# Single-residue swaps in a minibinder against an Actinomycetes ribonuclease

Target, a ribonuclease from Actinomycetes: MPRILASRQFELELLTTYSPLVGMDEVGRGALAGPVAVGACAITGSEGEAPSGLADSKLLSAKKREELAPQVRSWAAASAVAWASNEEIDRFGIIVGLRLAGMRALARIEEKIGAPALVLLDGSHDWLTPPEDLFASLEGPEMPDVTLGEVMTRVKADAQCTLVAAASVIAKVARDEHMTKLEDPGYGWASNKGYSSPQHVAGLKALGPSFAHRRSWSLPGI

Starting minibinder, 64 residues: EIEYEDFDDEEDAFEWAEDEVPAPGTYTLSEEILSEDDEANTKDARITLTADGVDYELYVRVKR

Here is the predicted structure of the unmutated complex.
Amino acid sequence: MPRILASRQFELELLTTYSPLVGMDEVGRGALAGPVAVGACAITGSEGEAPSGLADSKLLSAKKREELAPQVRSWAAASAVAWASNEEIDRFGIIVGLRLAGMRALARIEEKIGAPALVLLDGSHDWLTPPEDLFASLEGPEMPDVTLGEVMTRVKADAQCTLVAAASVIAKVARDEHMTKLEDPGYGWASNKGYSSPQHVAGLKALGPSFAHRRSWSLPGI
Amino acid sequence: EIEYEDFDDEEDAFEWAEDEVPAPGTYTLSEEILSEDDEANTKDARITLTADGVDYELYVRVKR
């Protein structure tokens, strides 16, 4: 499949108003097992050229992603991958889990280069901005203390915007490695990375759910 | 006339399906194998994303 490379045009336009600028993307949201990961890459405008070959991470080979990830970390002014565990997802729900992971990533960005002026978030749904409902925030996890500026969503930003593609690549490399290293009694995680493949469903039927499963979810085969 | 999207592995196909259906809340994913092509070493599958009781069907061809 031919690879369409991401572009820097949109993020460079945003930089004229918003610095530091963060691109952000999640990996593993729909998986039956394992954590969700959120990648974040920050720029200020002085980083030089981005690594060549950045594109939608799921359309890159695993080898190419692994080659790009260290280049992204060297290029960005700051970068981070952060997590919410399957247990946190079970306790708080997937949306709060995504926000927790995103805020954890931003806390690490803020430590290195200060509060981000804008987060460019992949997709159409802003799961990152905390709700204004005080009671909802009291029932959720303790969030990192992050100075959150503006959040902007952009559909398919992980394919179209170089900064978000960079965030996507580091997150996917990290989560794929995590899933490959998990002790796996027969679910096929090295291949399916926790998604609902036929091998994973067969494992659930034979073994039941593990401690790594999102056990609050309706798991197939059980 | 069904168009199949090509992927190197199942994880990439699932992630693509998540991108194609912008579901703001919770959803589930499932996969049904429709056919296999031993010469191409591929399988054709239907991924179903279900959100708020609505099924979204996406068709993928994945290397085995």
């Amino acid at each position: 499949m031919p690879r369409i490379l991401a572009s820097r045009q949109f993020e460079l336009e945003l930089l004229t108003t918003y610095s530091p600028l963060v691109g952000m993307d999640e990996v593993g949201r729909g998986a039956l097992a394992g954590p969700v990961a959120v990648g974040a890459c920050a720029i200020t405008g002085s980083e030089g050229e981005a690594p060549s070959g950045l594109a939608d991470s799921k359309l890159l080979s695993a080898k190419k992603r692994e080659e790009l990830a260290p280049q992204v970390r060297s290029w960005a002014a700051a970068s981070a991958v952060a997590w919410a565990s399957n247990e946190e997802i079970d306790r708080f729900g997937i949306i709060v889990g995504l926000r927790l992971a995103g805020m954890r990533a931003l806390a690490r960005i803020e430590e290195k280069i200060g509060a981000p002026a804008l987060v460019l978030l992949d997709g159409s749904h802003d799961w990152l901005t905390p709700p204004e409902d005080l009671f909802a925030s009291l029932e959720g996890p303790e969030m990192p203390d992050v100075t959150l500026g503006e959040v902007m969503t952009r559909v398919k930003a992980d394919a179209q915007c170089t900064l978000v593609a960079a965030a996507s690549v580091i997150a996917k490399v990290a989560r794929d490695e995590h899933m490959t290293k998990l002790e796996d009694p027969g679910y096929g995680w090295a291949s399916n990375k926790g998604y609902s493949s036929p091998q994973h469903v067969a494992g659930l039927k034979a073994l039941g759910p593990s401690f790594a499963h999102r056990r609050s979810w309706s798991l197939p085969g059980i | 006339e069904i168009e199949y999207e090509d992927f190197d592995d199942e994880e990439d196909a699932f992630e693509w399906a998540e991108d194609e259906v912008p579901a703001p809340g919770t959803y589930t994913l499932s996969e049904e194998i429709l056919s296999e092509d031993d010469e191409a070493n591929t399988k054709d599958a239907r991924i179903t994303l279900t959100a708020d009781g609505v099924d979204y069907e996406l068709y993928v061809r994945v290397k085995r």

The site combines three target loops (Arg29–Gly30, Ser124–His125 and the stretch from Tyr195 to Pro198) with a charged surface where Lys58, Lys156 and Lys172 lie among several aspartates. The binder meets it with an acidic first helix, the following loop and its second strand. All structures and effects described here come from computational prediction, and none has been confirmed by experiment. Each mutant carries one swap in the binder and is compared with the parent sequence, the best design up to that point.

## 1. Glu18→Asp

Glu18→Asp, in the first helix, is expected to hurt badly. Glu18 hydrogen-bonds to the target's Gly30 backbone and to Tyr195, against which it also packs. The mutant has no reliable modelled placement. Aspartate keeps the charge but is one carbon shorter, which suggests that reach matters.

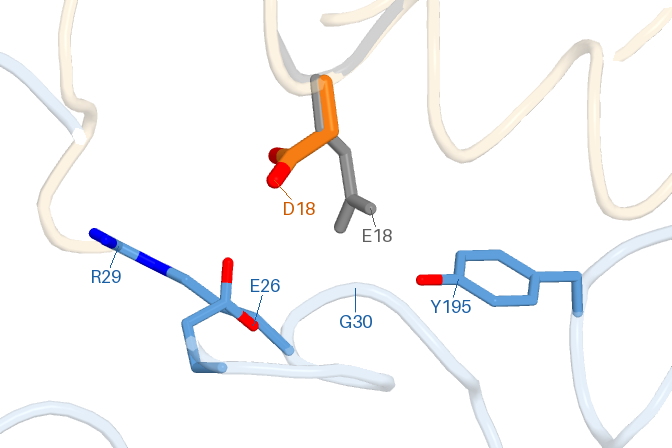
Glu18→Asp overlaid on the parent pose, with the old side chain in gray, the new one in orange and target Glu26, Arg29, Gly30 and Tyr195 in blue. These views use one predicted model apiece and draw its polar contacts as dashes; the description keeps to bonds found in a majority of the models.

## 2. Phe14→Leu

The helix swap Phe14→Leu is predicted to hurt severely. Phenylalanine lies across target Tyr195, Ser196 and Ser197, whereas leucine reaches only Tyr195. Binder Glu11 also loses its packing on that tyrosine, and binder Asp19 comes near the like-charged target Glu26. The broad ring probably covers this loop in a way that a smaller side chain cannot.

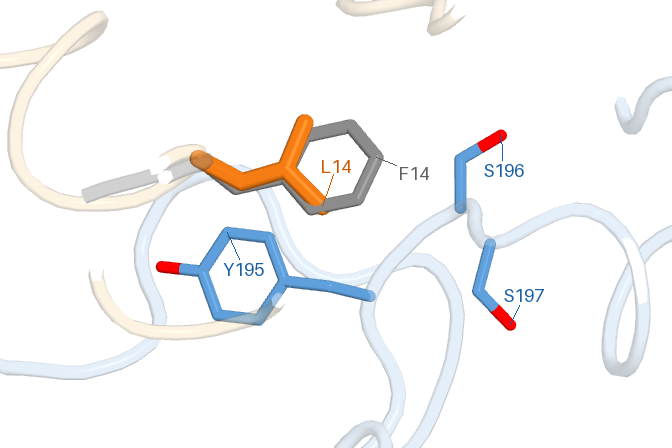
Phe14→Leu beside target Tyr195, Ser196 and Ser197.

## 3. Glu31→Met

On the second strand, Glu31→Met is expected to help, and this mutant becomes the parent sequence. Glutamate only grazes target Ser196, Ser197 and Pro198. Methionine packs against Pro198, and binder Leu29 gains a backbone hydrogen bond to target Ser196. A flexible nonpolar chain plausibly suits the proline ring better than a carboxylate does.

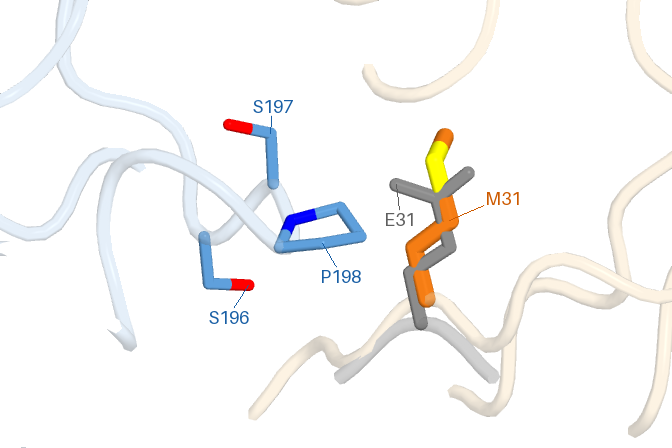
Glu31→Met with target Ser196, Ser197 and Pro198.

## 4. Trp16→Gln

Trp16→Gln, in the helix, is expected to hurt greatly. Tryptophan rests against target Lys58, and with glutamine the binder cannot be placed with confidence. The large ring may provide a surface for the lysine's hydrocarbon stem, support the binder's own fold, or both.

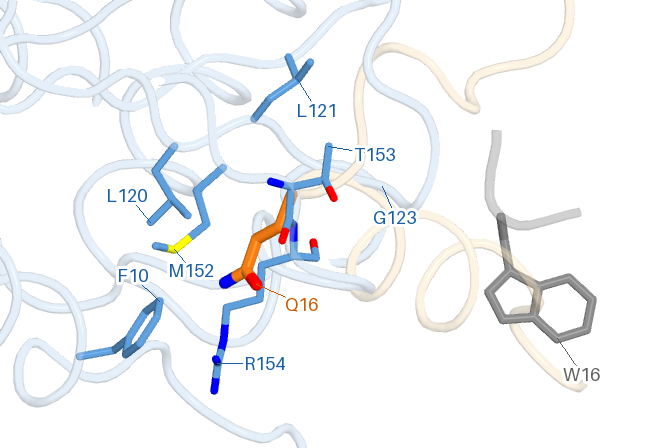
Trp16→Gln overlaid on the parent pose, with target residues including Leu120, Leu121, Gly123 and Arg154.

## 5. Tyr27→Asp

In the loop after the helix, Tyr27→Asp is predicted to hurt considerably. Tyrosine packs against target Arg29 and Gly30, while aspartate holds no lasting contact despite the nearby positive charge. Two backbone hydrogen bonds also disappear, from binder Pro24 to target His125 and from binder Gly25 to target Arg29. A new salt bridge between binder Asp9 and target Lys193 does not compensate. The ring appears to keep the loop seated.

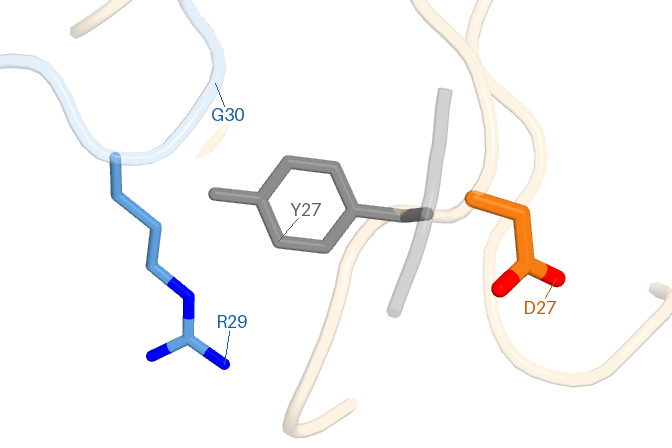
Tyr27→Asp next to target Arg29 and Gly30.

## 6. Pro24→Tyr

Little change is expected from the loop swap Pro24→Tyr, so proline stays. Both residues pack against target His125, but tyrosine lacks proline's backbone hydrogen bonds to target Arg29 and His125. Those bonds may matter little while the packing survives.

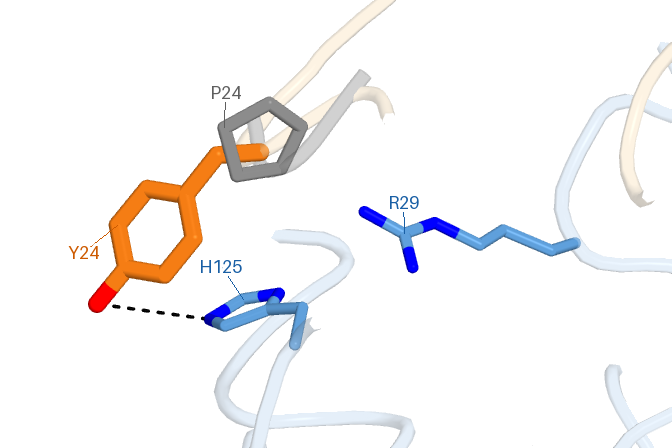
Pro24→Tyr with target Arg29 and His125.

## 7. Glu10→Gln

At the start of the helix, Glu10→Gln is expected to hurt sharply. Glutamate only brushes target Asn192, Ser197 and Pro198, whereas glutamine hydrogen-bonds to the target's Ser196 backbone. However, binder Phe14 loses its packing on target Ser197, binder Leu29 its bond to target Ser196, and binder Met31 its contact with target Pro198. The new bond seems to come at the expense of the surrounding fit.

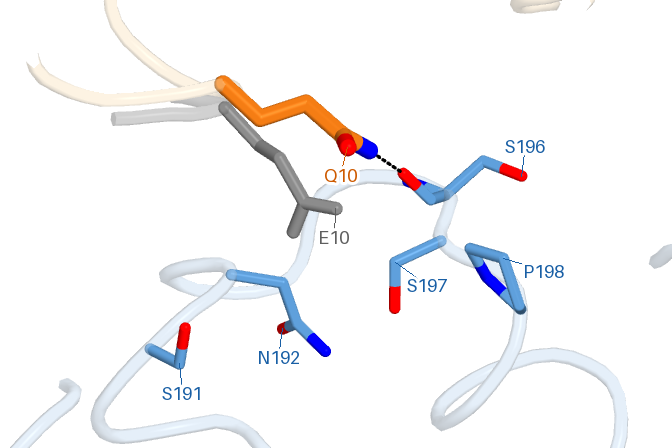
Glu10→Gln near target Ser191, Asn192, Ser196, Ser197 and Pro198.

## 8. Glu20→Ile

Glu20→Ile, late in the helix, is predicted to be neutral and is not kept. The salt bridge to target Lys156 goes, and isoleucine makes no consistent contact in its place. That ion pair probably contributes little, as is common when water competes for the charges.

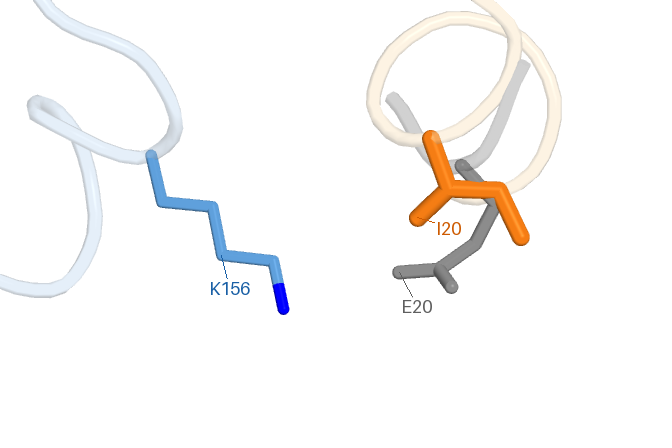
Glu20→Ile with target Lys156.

## 9. Trp16→Tyr

The aromatic swap Trp16→Tyr is expected to hurt substantially. In place of tryptophan's packing on target Lys58, tyrosine hydrogen-bonds to the target's Gly30 backbone in an altered pose. Taken with the glutamine mutant, this suggests that position 16 depends on tryptophan's size and shape, which a single ring does not supply.

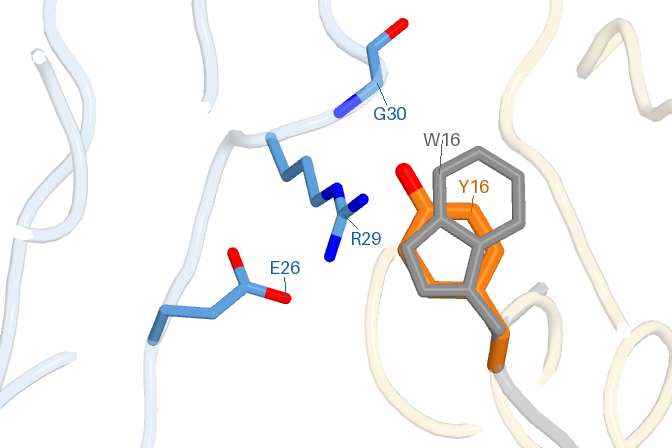
Trp16→Tyr with the parent binder overlaid on the new pose, near target Glu26, Arg29 and Gly30.

## 10. Glu18→Val

Glu18→Val is predicted to hurt heavily. Valine's side chain cannot form glutamate's hydrogen bonds to target Gly30 and Tyr195, and no dependable binding pose emerges. Like aspartate, it presumably fails to bring a hydrogen-bond acceptor to those partners.

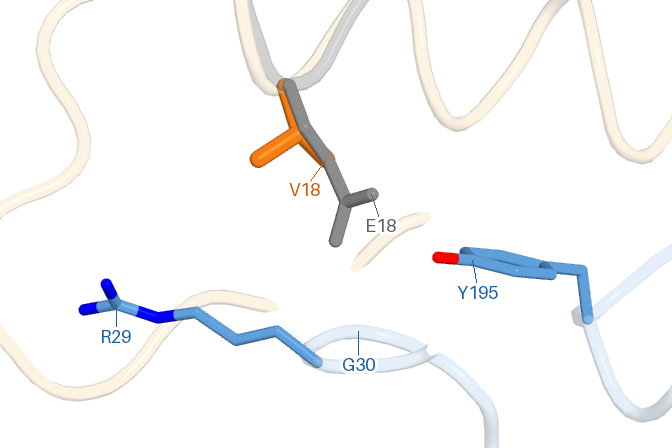
Glu18→Val overlaid on the parent pose, with target Arg29, Gly30 and Tyr195.

## 11. Met31→Leu

The strand swap Met31→Leu is expected to hurt a great deal. Methionine sits against target Pro198, but with leucine the position of the whole binder becomes uncertain. Nonpolar character alone thus seems insufficient, and methionine's longer, unbranched chain may fit better. The contacts do not explain so large a loss.

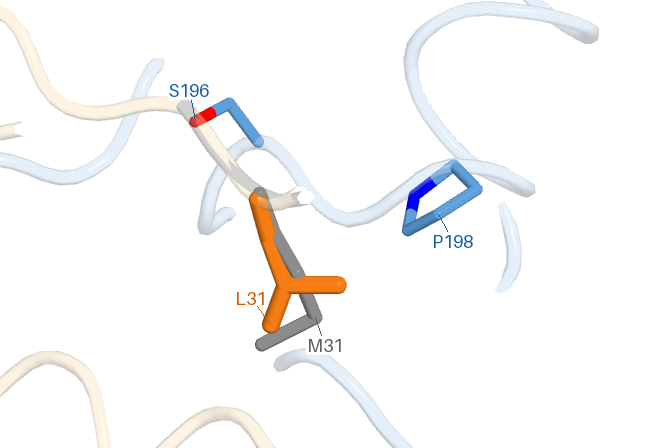
Met31→Leu overlaid on the parent pose, beside target Ser196 and Pro198.

## 12. Phe14→Ser

Back in the helix, Phe14→Ser is predicted to hurt badly. The swap removes the ring that spans target Tyr195 to Ser197, leaving no well-defined complex. Leucine and serine differ in polarity yet both fare poorly, which points to the lost aromatic surface as the cause.

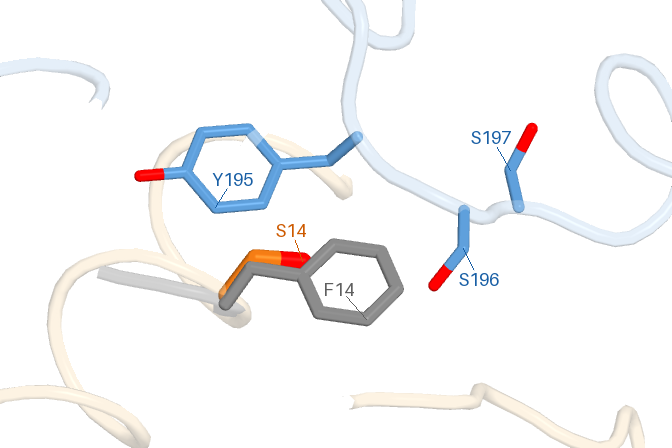
Phe14→Ser overlaid on the parent pose, with target Tyr195, Ser196 and Ser197.

## 13. Glu18→Ile

Glu18→Ile is expected to hurt severely. Isoleucine offers more bulk than valine but no polar group for target Gly30 or Tyr195, and the mutant finds no convincing placement. The aspartate, valine and isoleucine mutants together imply that this position needs both glutamate's length and its polar tip.

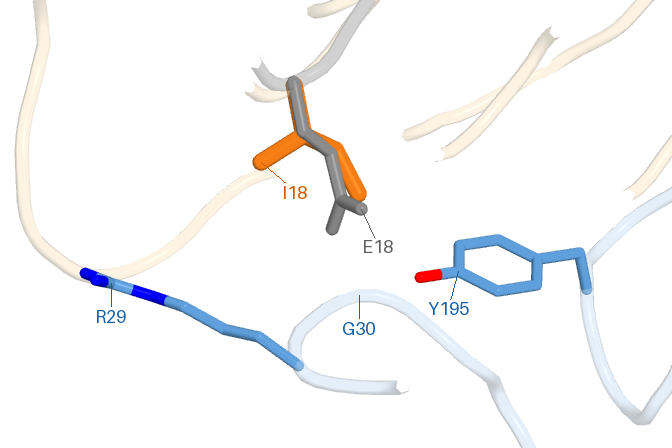
Glu18→Ile overlaid on the parent pose, near target Arg29, Gly30 and Tyr195.

## 14. Pro22→Asp

The loop swap Pro22→Asp is predicted to help and joins Met31 in the parent sequence. Proline scarcely reaches target Ser124. Aspartate hydrogen-bonds to it and adds a backbone hydrogen bond to target His125, while binder Pro24 gives up its own bond to that histidine. A short polar side chain and a less constrained backbone probably match this target loop better.

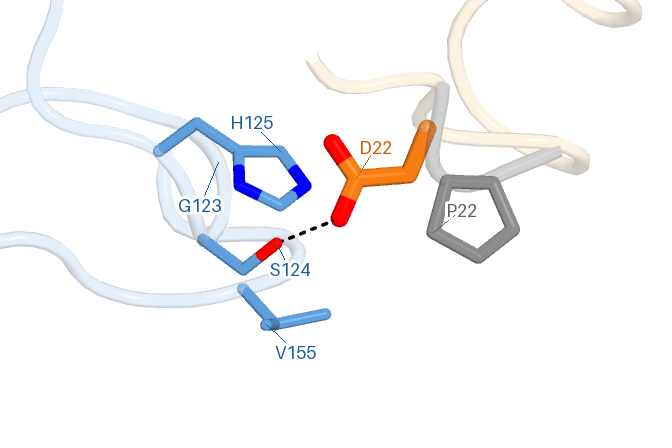
Pro22→Asp with target Gly123, Ser124, His125 and Val155.

## 15. Asp19→Glu

Asp19→Glu, in the helix, is expected neither to help nor to hurt, and aspartate remains. Both acids pack against target Lys58 and form a salt bridge with it. Glutamate adds packing on target Lys156 and avoids target Asp56, but stays close to the target's Asp122 and Asp158. The balance of attraction and repulsion appears largely unchanged.

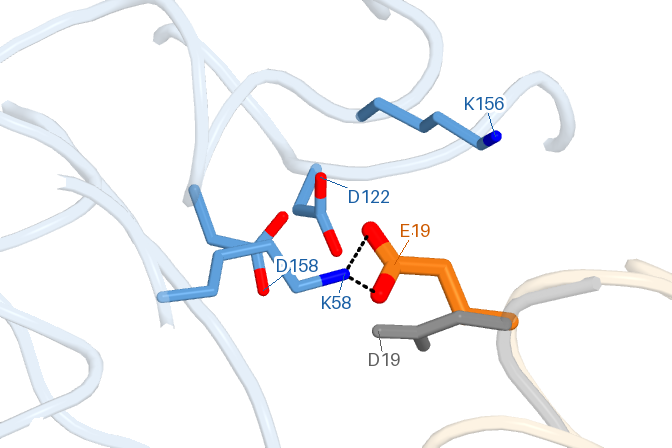
Asp19→Glu among target Lys58, Asp122, Lys156 and Asp158.

## 16. Glu10→Asp

Shortening the acid with Glu10→Asp is predicted to hurt greatly. In the current parent sequence, Glu10 packs against target Ser197 and hydrogen-bonds to it. Aspartate keeps only the packing, and the binder shifts: its Phe7, Asp12 and Glu15 lose their packing on target Leu59, Lys58 and Tyr195, respectively. Since glutamine also fares poorly, both length and charge seem to matter here.

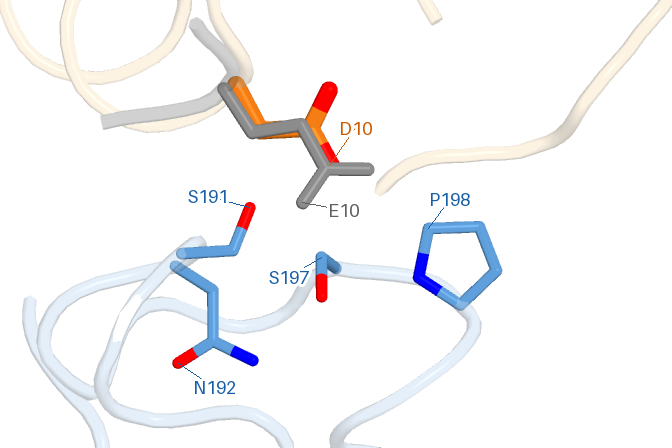
Glu10→Asp near target Ser191, Asn192, Ser197 and Pro198.

## 17. Pro24→Asn

No appreciable effect is expected from Pro24→Asn, and the parent sequence stands. Asparagine still packs against target His125, although binder positions 23 and 24 both lose backbone hydrogen bonds to target Arg29. As with tyrosine, the position appears tolerant when the histidine contact persists.

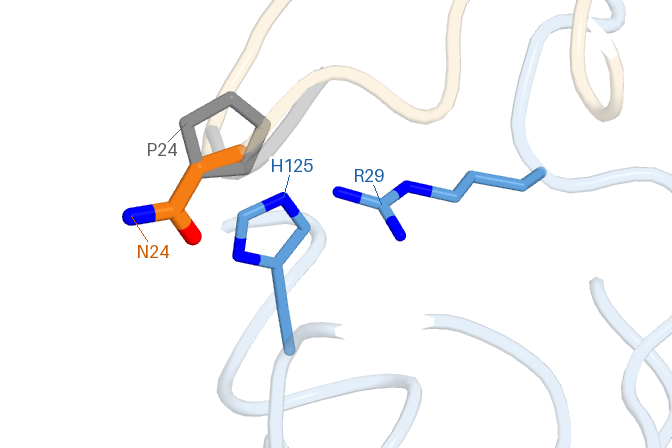
Pro24→Asn beside target Arg29 and His125.

## 18. Glu11→Gly

Near the start of the helix, Glu11→Gly is expected to help and is carried forward. Glutamate forms a salt bridge with target Lys172 and packs on the target's Lys193 and Tyr195, but it also lies near the negatively charged target Asp176. Glycine trades these contacts for a backbone-to-backbone hydrogen bond with target Ser191, and binder Glu10 gains one too. Binder Asp9 now packs on that serine and pairs with target Lys193, while binder Asp12 loses its packing on target Lys58. Removing the side chain probably relieves repulsion and lets the helix end approach more closely.

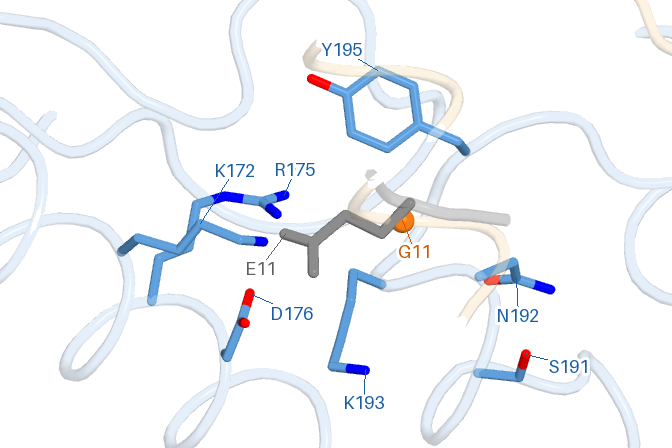
Glu11→Gly with target residues including Lys172, Asp176, Ser191, Lys193 and Tyr195.

## The final design and what the target favors

The best design combines Glu11→Gly, Pro22→Asp and Glu31→Met. It is predicted to be far better than the starting sequence, and its interface is modelled with confidence.

Final sequence: EIEYEDFDDEGDAFEWAEDEVDAPGTYTLSMEILSEDDEANTKDARITLTADGVDYELYVRVKR

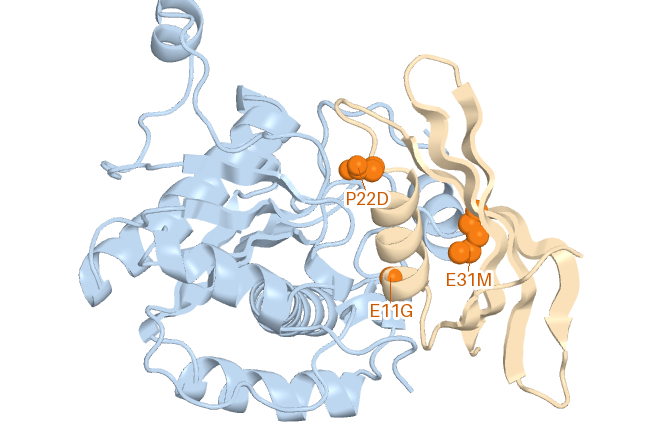
The whole final complex, with the target in pale blue, the binder in pale orange and the side chains that differ from the start as orange spheres.

The predictions favor a binder built around three aromatic residues: Phe14 across the target's Tyr195–Ser197 loop, Trp16 against target Lys58 and Tyr27 on target Arg29 and Gly30. They also favor glutamate at binder position 18, reaching target Gly30 and Tyr195, and at position 10, reaching target Ser197.

Around these anchors, the preferred binder residues are a flexible methionine at 31 against target Pro198, a hydrogen-bonding aspartate at 22 beside target Ser124, and glycine at 11, where the backbone meets target Ser191. Binder positions 20 and 24 tolerate the swaps tried, and position 19 accepts either acid opposite target Lys58.

The predictions argue against shrinking the aromatic anchors, shortening or neutralizing Glu10 or Glu18, and placing branched leucine at position 31. At these binder positions, even chemically conservative swaps are expected to hurt badly.